The target is a Tox-MPTase4 domain-containing protein from Actinomycetes.

Target sequence: MDAAGYFHAWHANAARRGVAPDVVAEIVRRHAVTPASFQVLGRMAEIRDPDGKSFFLLPRGTSGGDARAAALCTYILNAGTGYGTKRVWRTDFPPTPYCAAEVTRIMRRQTANRWSYRRDVRFVDRNGGRLVATPNGILMGLGGNWIQRQFCRRAGTTWGDIFMVNMGTVADPAERLRRIVESGHAWYVDAAGRAVESGLDLDRVLHHEERHCRQWAARGYAGMLADYGRELVREYAFGAINRLEEDAGLADGGYKASIPW

Starting nanobody, numbered sequentially: QVQLQESGGGLVQAGGSLRLSCAASGTIRRIYTMGWYRQAPGKEREFVAAIELNGYANYADSVKGRFTISRDNAKNTVYLQMNSLKPEDTAVYYCAVSTYYGGFFFSFKYWGQGTQVTVSS

Co-folded model of the target and the binder:
Amino acid sequence: MDAAGYFHAWHANAARRGVAPDVVAEIVRRHAVTPASFQVLGRMAEIRDPDGKSFFLLPRGTSGGDARAAALCTYILNAGTGYGTKRVWRTDFPPTPYCAAEVTRIMRRQTANRWSYRRDVRFVDRNGGRLVATPNGILMGLGGNWIQRQFCRRAGTTWGDIFMVNMGTVADPAERLRRIVESGHAWYVDAAGRAVESGLDLDRVLHHEERHCRQWAARGYAGMLADYGRELVREYAFGAINRLEEDAGLADGGYKASIPW
Amino acid sequence: QVQLQESGGGLVQAGGSLRLSCAASGTIRRIYTMGWYRQAPGKEREFVAAIELNGYANYADSVKGRFTISRDNAKNTVYLQMNSLKPEDTAVYYCAVSTYYGGFFFSFKYWGQGTQVTVSS
């Protein structure tokens, strides 16, 4: 689909989600959104989730600047993240309104976390990993060589604006990302090395991880590392609740049982 | 640190039933997935079943319809109800739990000592 096609799809998505036309008009006016704004997505493979949301697989060699633009455009295009709309489980937070102010907030977060785009988009690509742009205006990545996997020794970790999933050795990270998106769920690896679809909704996980992106942006790189280290000590040594995870949403992150709607 | 204690193994005739239990103790406030693996002599350890905090369960194809996994979150205990047992189910059954730390996707961190299940023909 070309840039003009995505501009049209944006208006269709907004209508389908019940977003008022004046909200779309305000985004156009405030952020100068035109058909050309979506041109970066024309070079990317679109992956649809079960709710019809669009994710975009970044081609190898995508620049940090194009990755940043793709993440923002993917947020705009989808006219909402789907968070809190399935009504199976209560989410930790109410849905964030889709509006021009939220586009501004995402742009400011991207600026504060520009080191993610400048450094880590290339790092992921050079190490054999792949990235998708998500409806939340963040990047989700998977794969890479053994060095990258050692840095992601947990099930997954957010670094600036990039949520890296750790699924061990994966022969085709792009296909794995496609399967995750198409399932609409988080996934994990069992002890036998099998990829297993979780019952936890991907939109809840992505909302949780976008809140971590906000934490990075608010604290800066060094401040976030210090705060994260402090919370690990509190949790490991003193049994305290990790306040960074609590702020990101304990149930959305899988730290606590979900409550039925 | 989490310790796991399995129970409920034993000898049973083909077609019979057993119920395995595994109680988790220690620092356990972040147990997301509890599951069962088994290892027959001379074979590699294989997945049997796992259950997530929200009650979502996954089963190996070889046990679907015969085994039911459940958990009691208040007691941090996982159960495996094994019905219509076959000689091929003979193995040491291990409890495993995964903790969730700093992201959603998990790996199992803690293993029990195992409980023997023997199914005679």

All structures and effects described here are computed predictions, untested by experiment.

## Variant 1

L53M replaces a CDR2 leucine resting against target K256 and A257, and F106W enlarges a CDR3 residue with no stable contact. The result is a large predicted loss, and the starting design stays. No reliable binding mode emerges, so contacts cannot show which change is responsible.

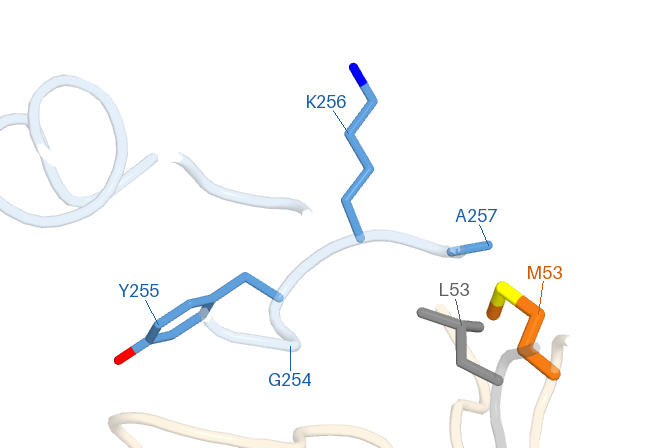
L53M near target G254 to A257, with the old side chain gray, the new one orange and target residues blue. Here and below, any dashes link polar atoms that lie close in one sampled model; the text counts only contacts that most of the models share.

## Variant 2

In CDR3, Y101H replaces a tyrosine grazing target Y255, and K109Y a lysine with no lasting partner. The predicted effect is positive, and this becomes the running best.

H101 meets target Y236, while Y109 lies against target D190 and A191 and hydrogen-bonds to the V189 backbone. A rigid ring may suit this strand edge and loop better than a flexible lysine. Contacts also change elsewhere: binder Y37 reaches target D190, and binder N54 releases target S258.

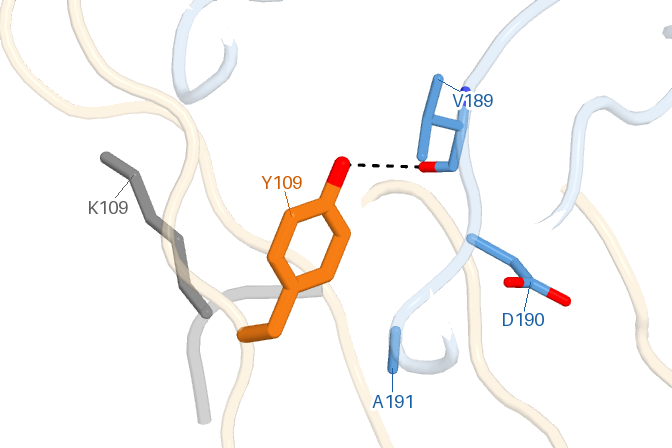
K109Y beside target V189, D190 and A191.

## Variant 3

E52R reverses the charge of a CDR2 residue that touches target Y188 and hydrogen-bonds to S198 and the G199 backbone. G102A alters a CDR3 glycine whose backbone bonds to target Y228. The pair is predicted to weaken binding sharply and is dropped.

No dependable complex forms in the model. Arginine cannot accept hydrogen bonds as glutamate does, though alanine could also restrict the loop.

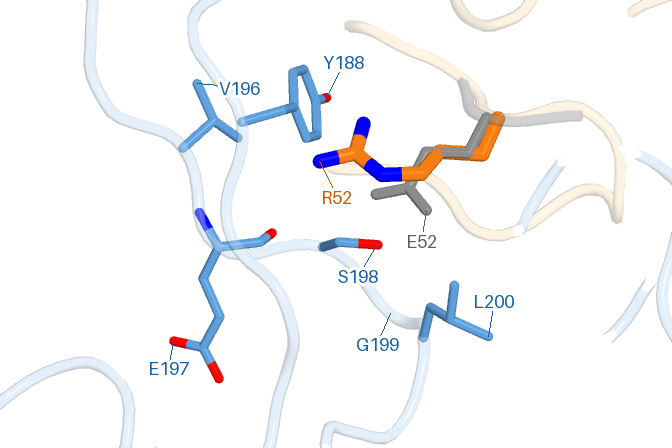
E52R overlaid on the earlier pose, near target Y188, S198 and G199.

## Variant 4

G103R adds a side chain where the binder's backbone bonds to target E235, and F106L replaces a ring skimming target R153 and R154. Predicted binding is essentially unchanged, so the running best stands.

R103 forms salt bridges with target E209 and E245, and L106 meets target R153. However, the binder shifts, and its F104 and F105 lose contacts, which may cancel any benefit.

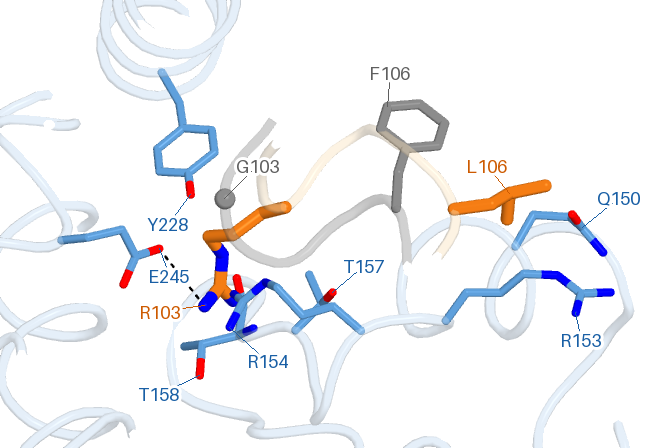
G103R and F106L among target R153, R154, Y228 and E245.

## Variant 5

Y32F removes the hydroxyl from a CDR1 ring lying against target G254 and Y255. G103F puts a ring on the glycine bonded to target E235. This variant is predicted to bind more tightly and becomes the running best.

F32 now contacts target Y188, F103 meets target Y228, and binder N54 regains target S258. The new aromatic pairings plausibly outweigh a few lost contacts, though neither change is tested alone.

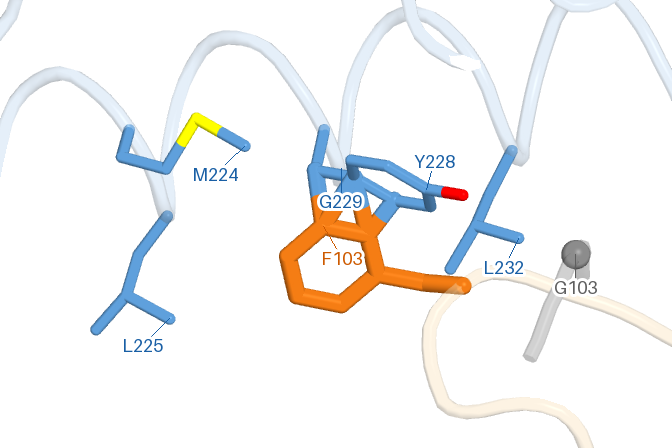
G103F near target M224, Y228 and L232, with the old binder overlaid on the new pose.

## Variant 6

F32Y restores the hydroxyl on the ring touching target Y188, while E52P removes the glutamate bonded to target S198 and G199. A large predicted loss follows, and neither change is kept.

The binder has no convincing placement. Since earlier designs accommodate Y32, proline is the likelier cause: it lacks the carboxylate and constrains the backbone.

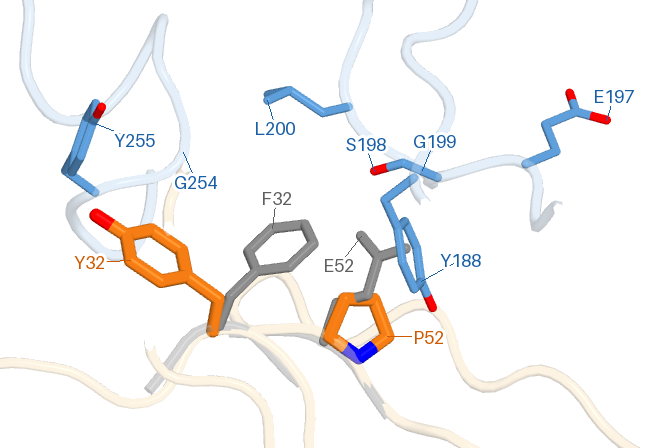
E52P and F32Y overlaid on the earlier pose, near target Y188, S198, G199 and Y255.

## Variant 7

Y56F trims a CDR2 tyrosine resting on target S198 and G199, and S107L enlarges a CDR3 serine that brushes target R153. The predicted effect is neutral, leaving the running best in place.

F56 keeps the same contacts, suggesting the hydroxyl is dispensable. L107 reaches target Y188 without evident benefit.

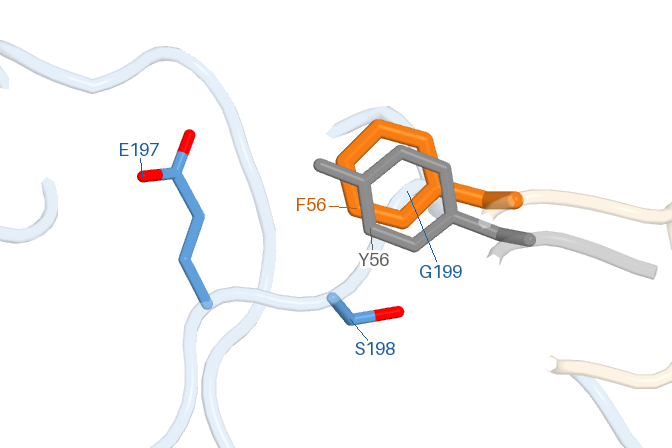
Y56F beside target E197, S198 and G199.

## Variant 8

N54S shortens a CDR2 residue that touches target W89 and hydrogen-bonds to both the side chain and backbone of S258. Y109R replaces the ring spanning target V189 to A191. Together they are predicted to weaken binding and are set aside.

S54 retains only a backbone bond to target S258, and R109 touches only target A191. Both sites lose packing and hydrogen bonds, so either could be responsible.

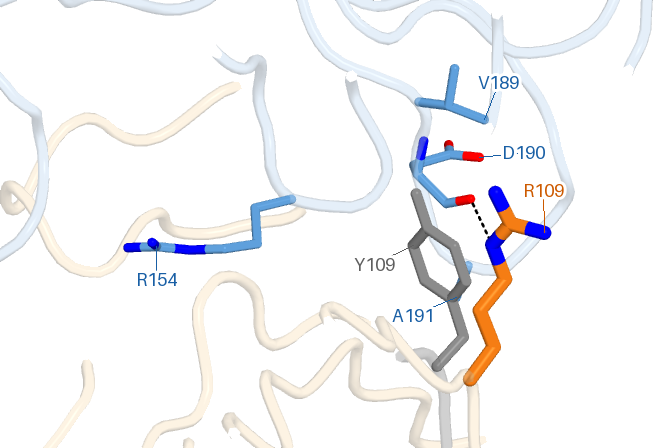
Y109R near target R154, V189, D190 and A191.

## Variant 9

L53F enlarges the leucine against target K256 and A257, and Y100G removes a CDR3 ring from target Y255. F103Y adds a hydroxyl beside target Y228, and Y109E places an acid by target D190. The predicted effect is strongly negative, and the running best holds.

The model finds no trustworthy arrangement. Lost aromatic packing and charge repulsion are plausible but unconfirmed causes.

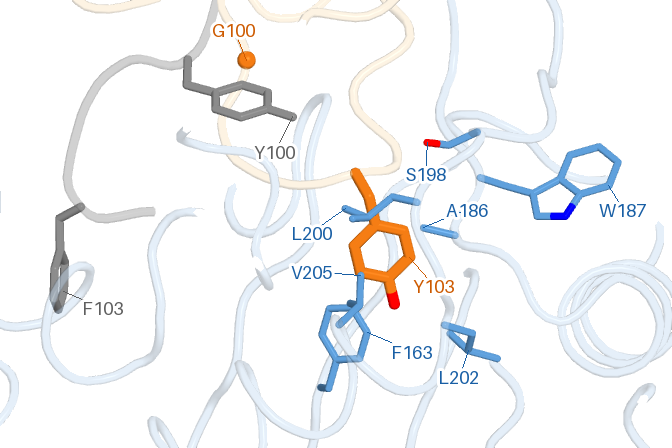
F103Y and Y100G overlaid on the earlier pose, with target F163, W187, L200 and L202.

## Variant 10

G102S and S107A alter binder residues that only graze the target, at L232 and E235 and at R153 respectively. F103G and Y109K remove the rings contacting target Y228 and V189 to A191. The variant is predicted to bind more weakly and is discarded.

G103 and A107 have no stable partners, and S102 makes only glancing contacts. K109 touches target A191 and bonds to the D190 backbone, but covers less than tyrosine. Losing the two rings probably explains the decline.

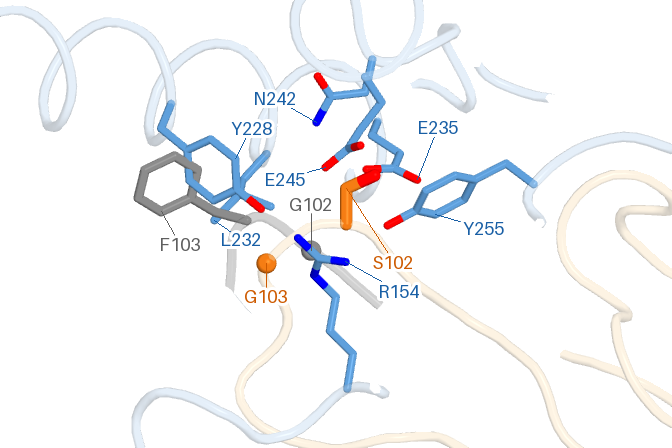
F103G and G102S near target Y228, L232, E235 and Y255.

## Variant 11

R30S removes a CDR1 arginine that forms a salt bridge with target E235 and touches Y255. F106T shrinks the ring skimming target R153 and R154. There is no clear predicted gain or loss, so the running best stays.

S30 bonds to the target's Y255 backbone, and T106 meets target R153. The salt bridge appears replaceable.

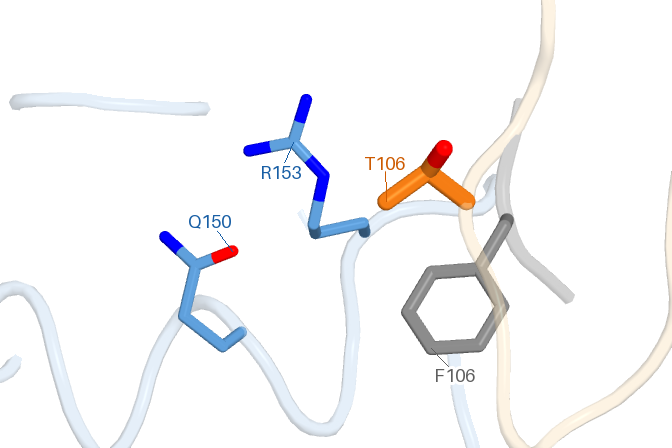
F106T beside target Q150 and R153.

## Variant 12

N54Y replaces the asparagine engaging target W89 and S258, and F104G strips a CDR3 ring from target T157. The outcome is a predicted loss, and both changes are dropped.

Y54 contacts target L200 instead, giving up the S258 hydrogen bonds, while G104 merely brushes target R154 and Y255. The missing bonds and the missing bulk may both matter.

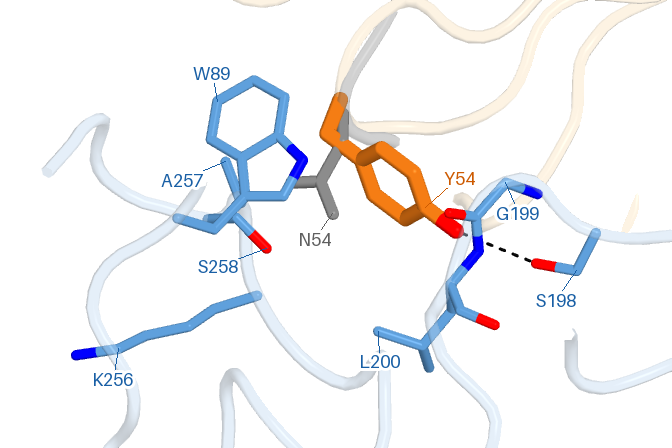
N54Y near target W89, L200 and S258.

## Variant 13

Y56D puts an acid against target S198 and G199, and F104Y adds a hydroxyl by target T157. F105R replaces a ring grazing target R153, and Y109K removes the one along target V189 to A191. This combination is predicted to weaken binding greatly and is not kept.

No credible pose remains to explain why, although three aromatic side chains become charged at once.

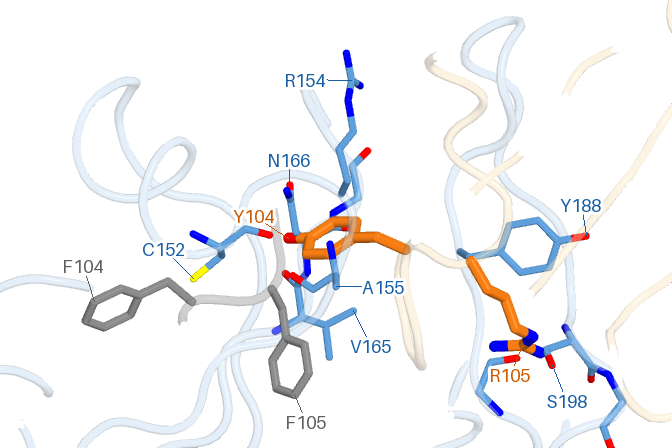
F104Y and F105R overlaid on the earlier pose, with target R154, A155 and Y188.

## Variant 14

T33V makes a CDR1 residue touching target Y188 nonpolar, and A57T alters a CDR2 position without stable contacts. F104W enlarges the ring on target T157, and S107M lengthens the serine near target R153. The set is predicted to strengthen binding and becomes the running best.

W104 nestles against target F151, W159 and Y228, and its backbone bonds to Y228. V33 and M107 contact target Y188, while T57 still has no partner. The larger indole filling an aromatic patch is an attractive explanation, but its contribution is not isolated.

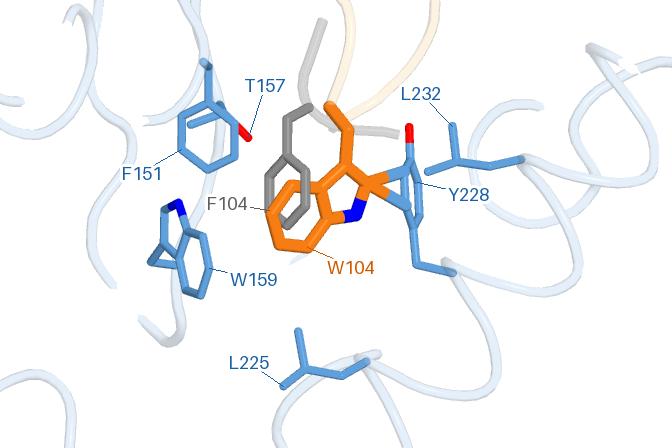
F104W among target F151, T157, W159 and Y228.

## What the predictions favor

The best design overall is variant 14, predicted to bind far more tightly than the start. It carries Y32F, T33V, A57T, Y101H, G103F, F104W, S107M and K109Y.

Final sequence: QVQLQESGGGLVQAGGSLRLSCAASGTIRRIFVMGWYRQAPGKEREFVAAIELNGYTNYADSVKGRFTISRDNAKNTVYLQMNSLKPEDTAVYYCAVSTYHGFWFFMFYYWGQGTQVTVSS

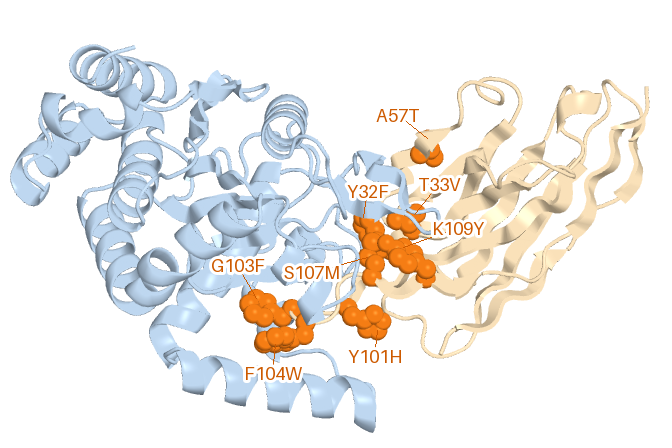
The final complex, with the target pale blue, the binder pale orange and changed side chains as orange spheres.

Because changes always come in groups, single-position preferences are inferences. The predictions favor large aromatics in CDR3: F103 against target H212, M224 and Y228, W104 against target F151, W159 and Y228, Y100 on target Y255, and Y109 along target V189 to A191. Nonpolar binder residues F32, V33 and M107 surround target Y188.

In CDR2, they favor keeping E52 and N54 for hydrogen bonds to target S198, G199 and S258, with leucine at 53 and a ring at 56. Framework residues Y37, F47 and W111 add contacts with target D190, R194 and A191.

Binder positions 30 and 106 tolerate smaller side chains, and an added salt bridge need not help. Predicted losses accompany replacing binder E52, L53 or N54, putting a charge at 56 or 109, and reducing the rings at 100, 103 or 104 to glycine, so these are the changes to avoid.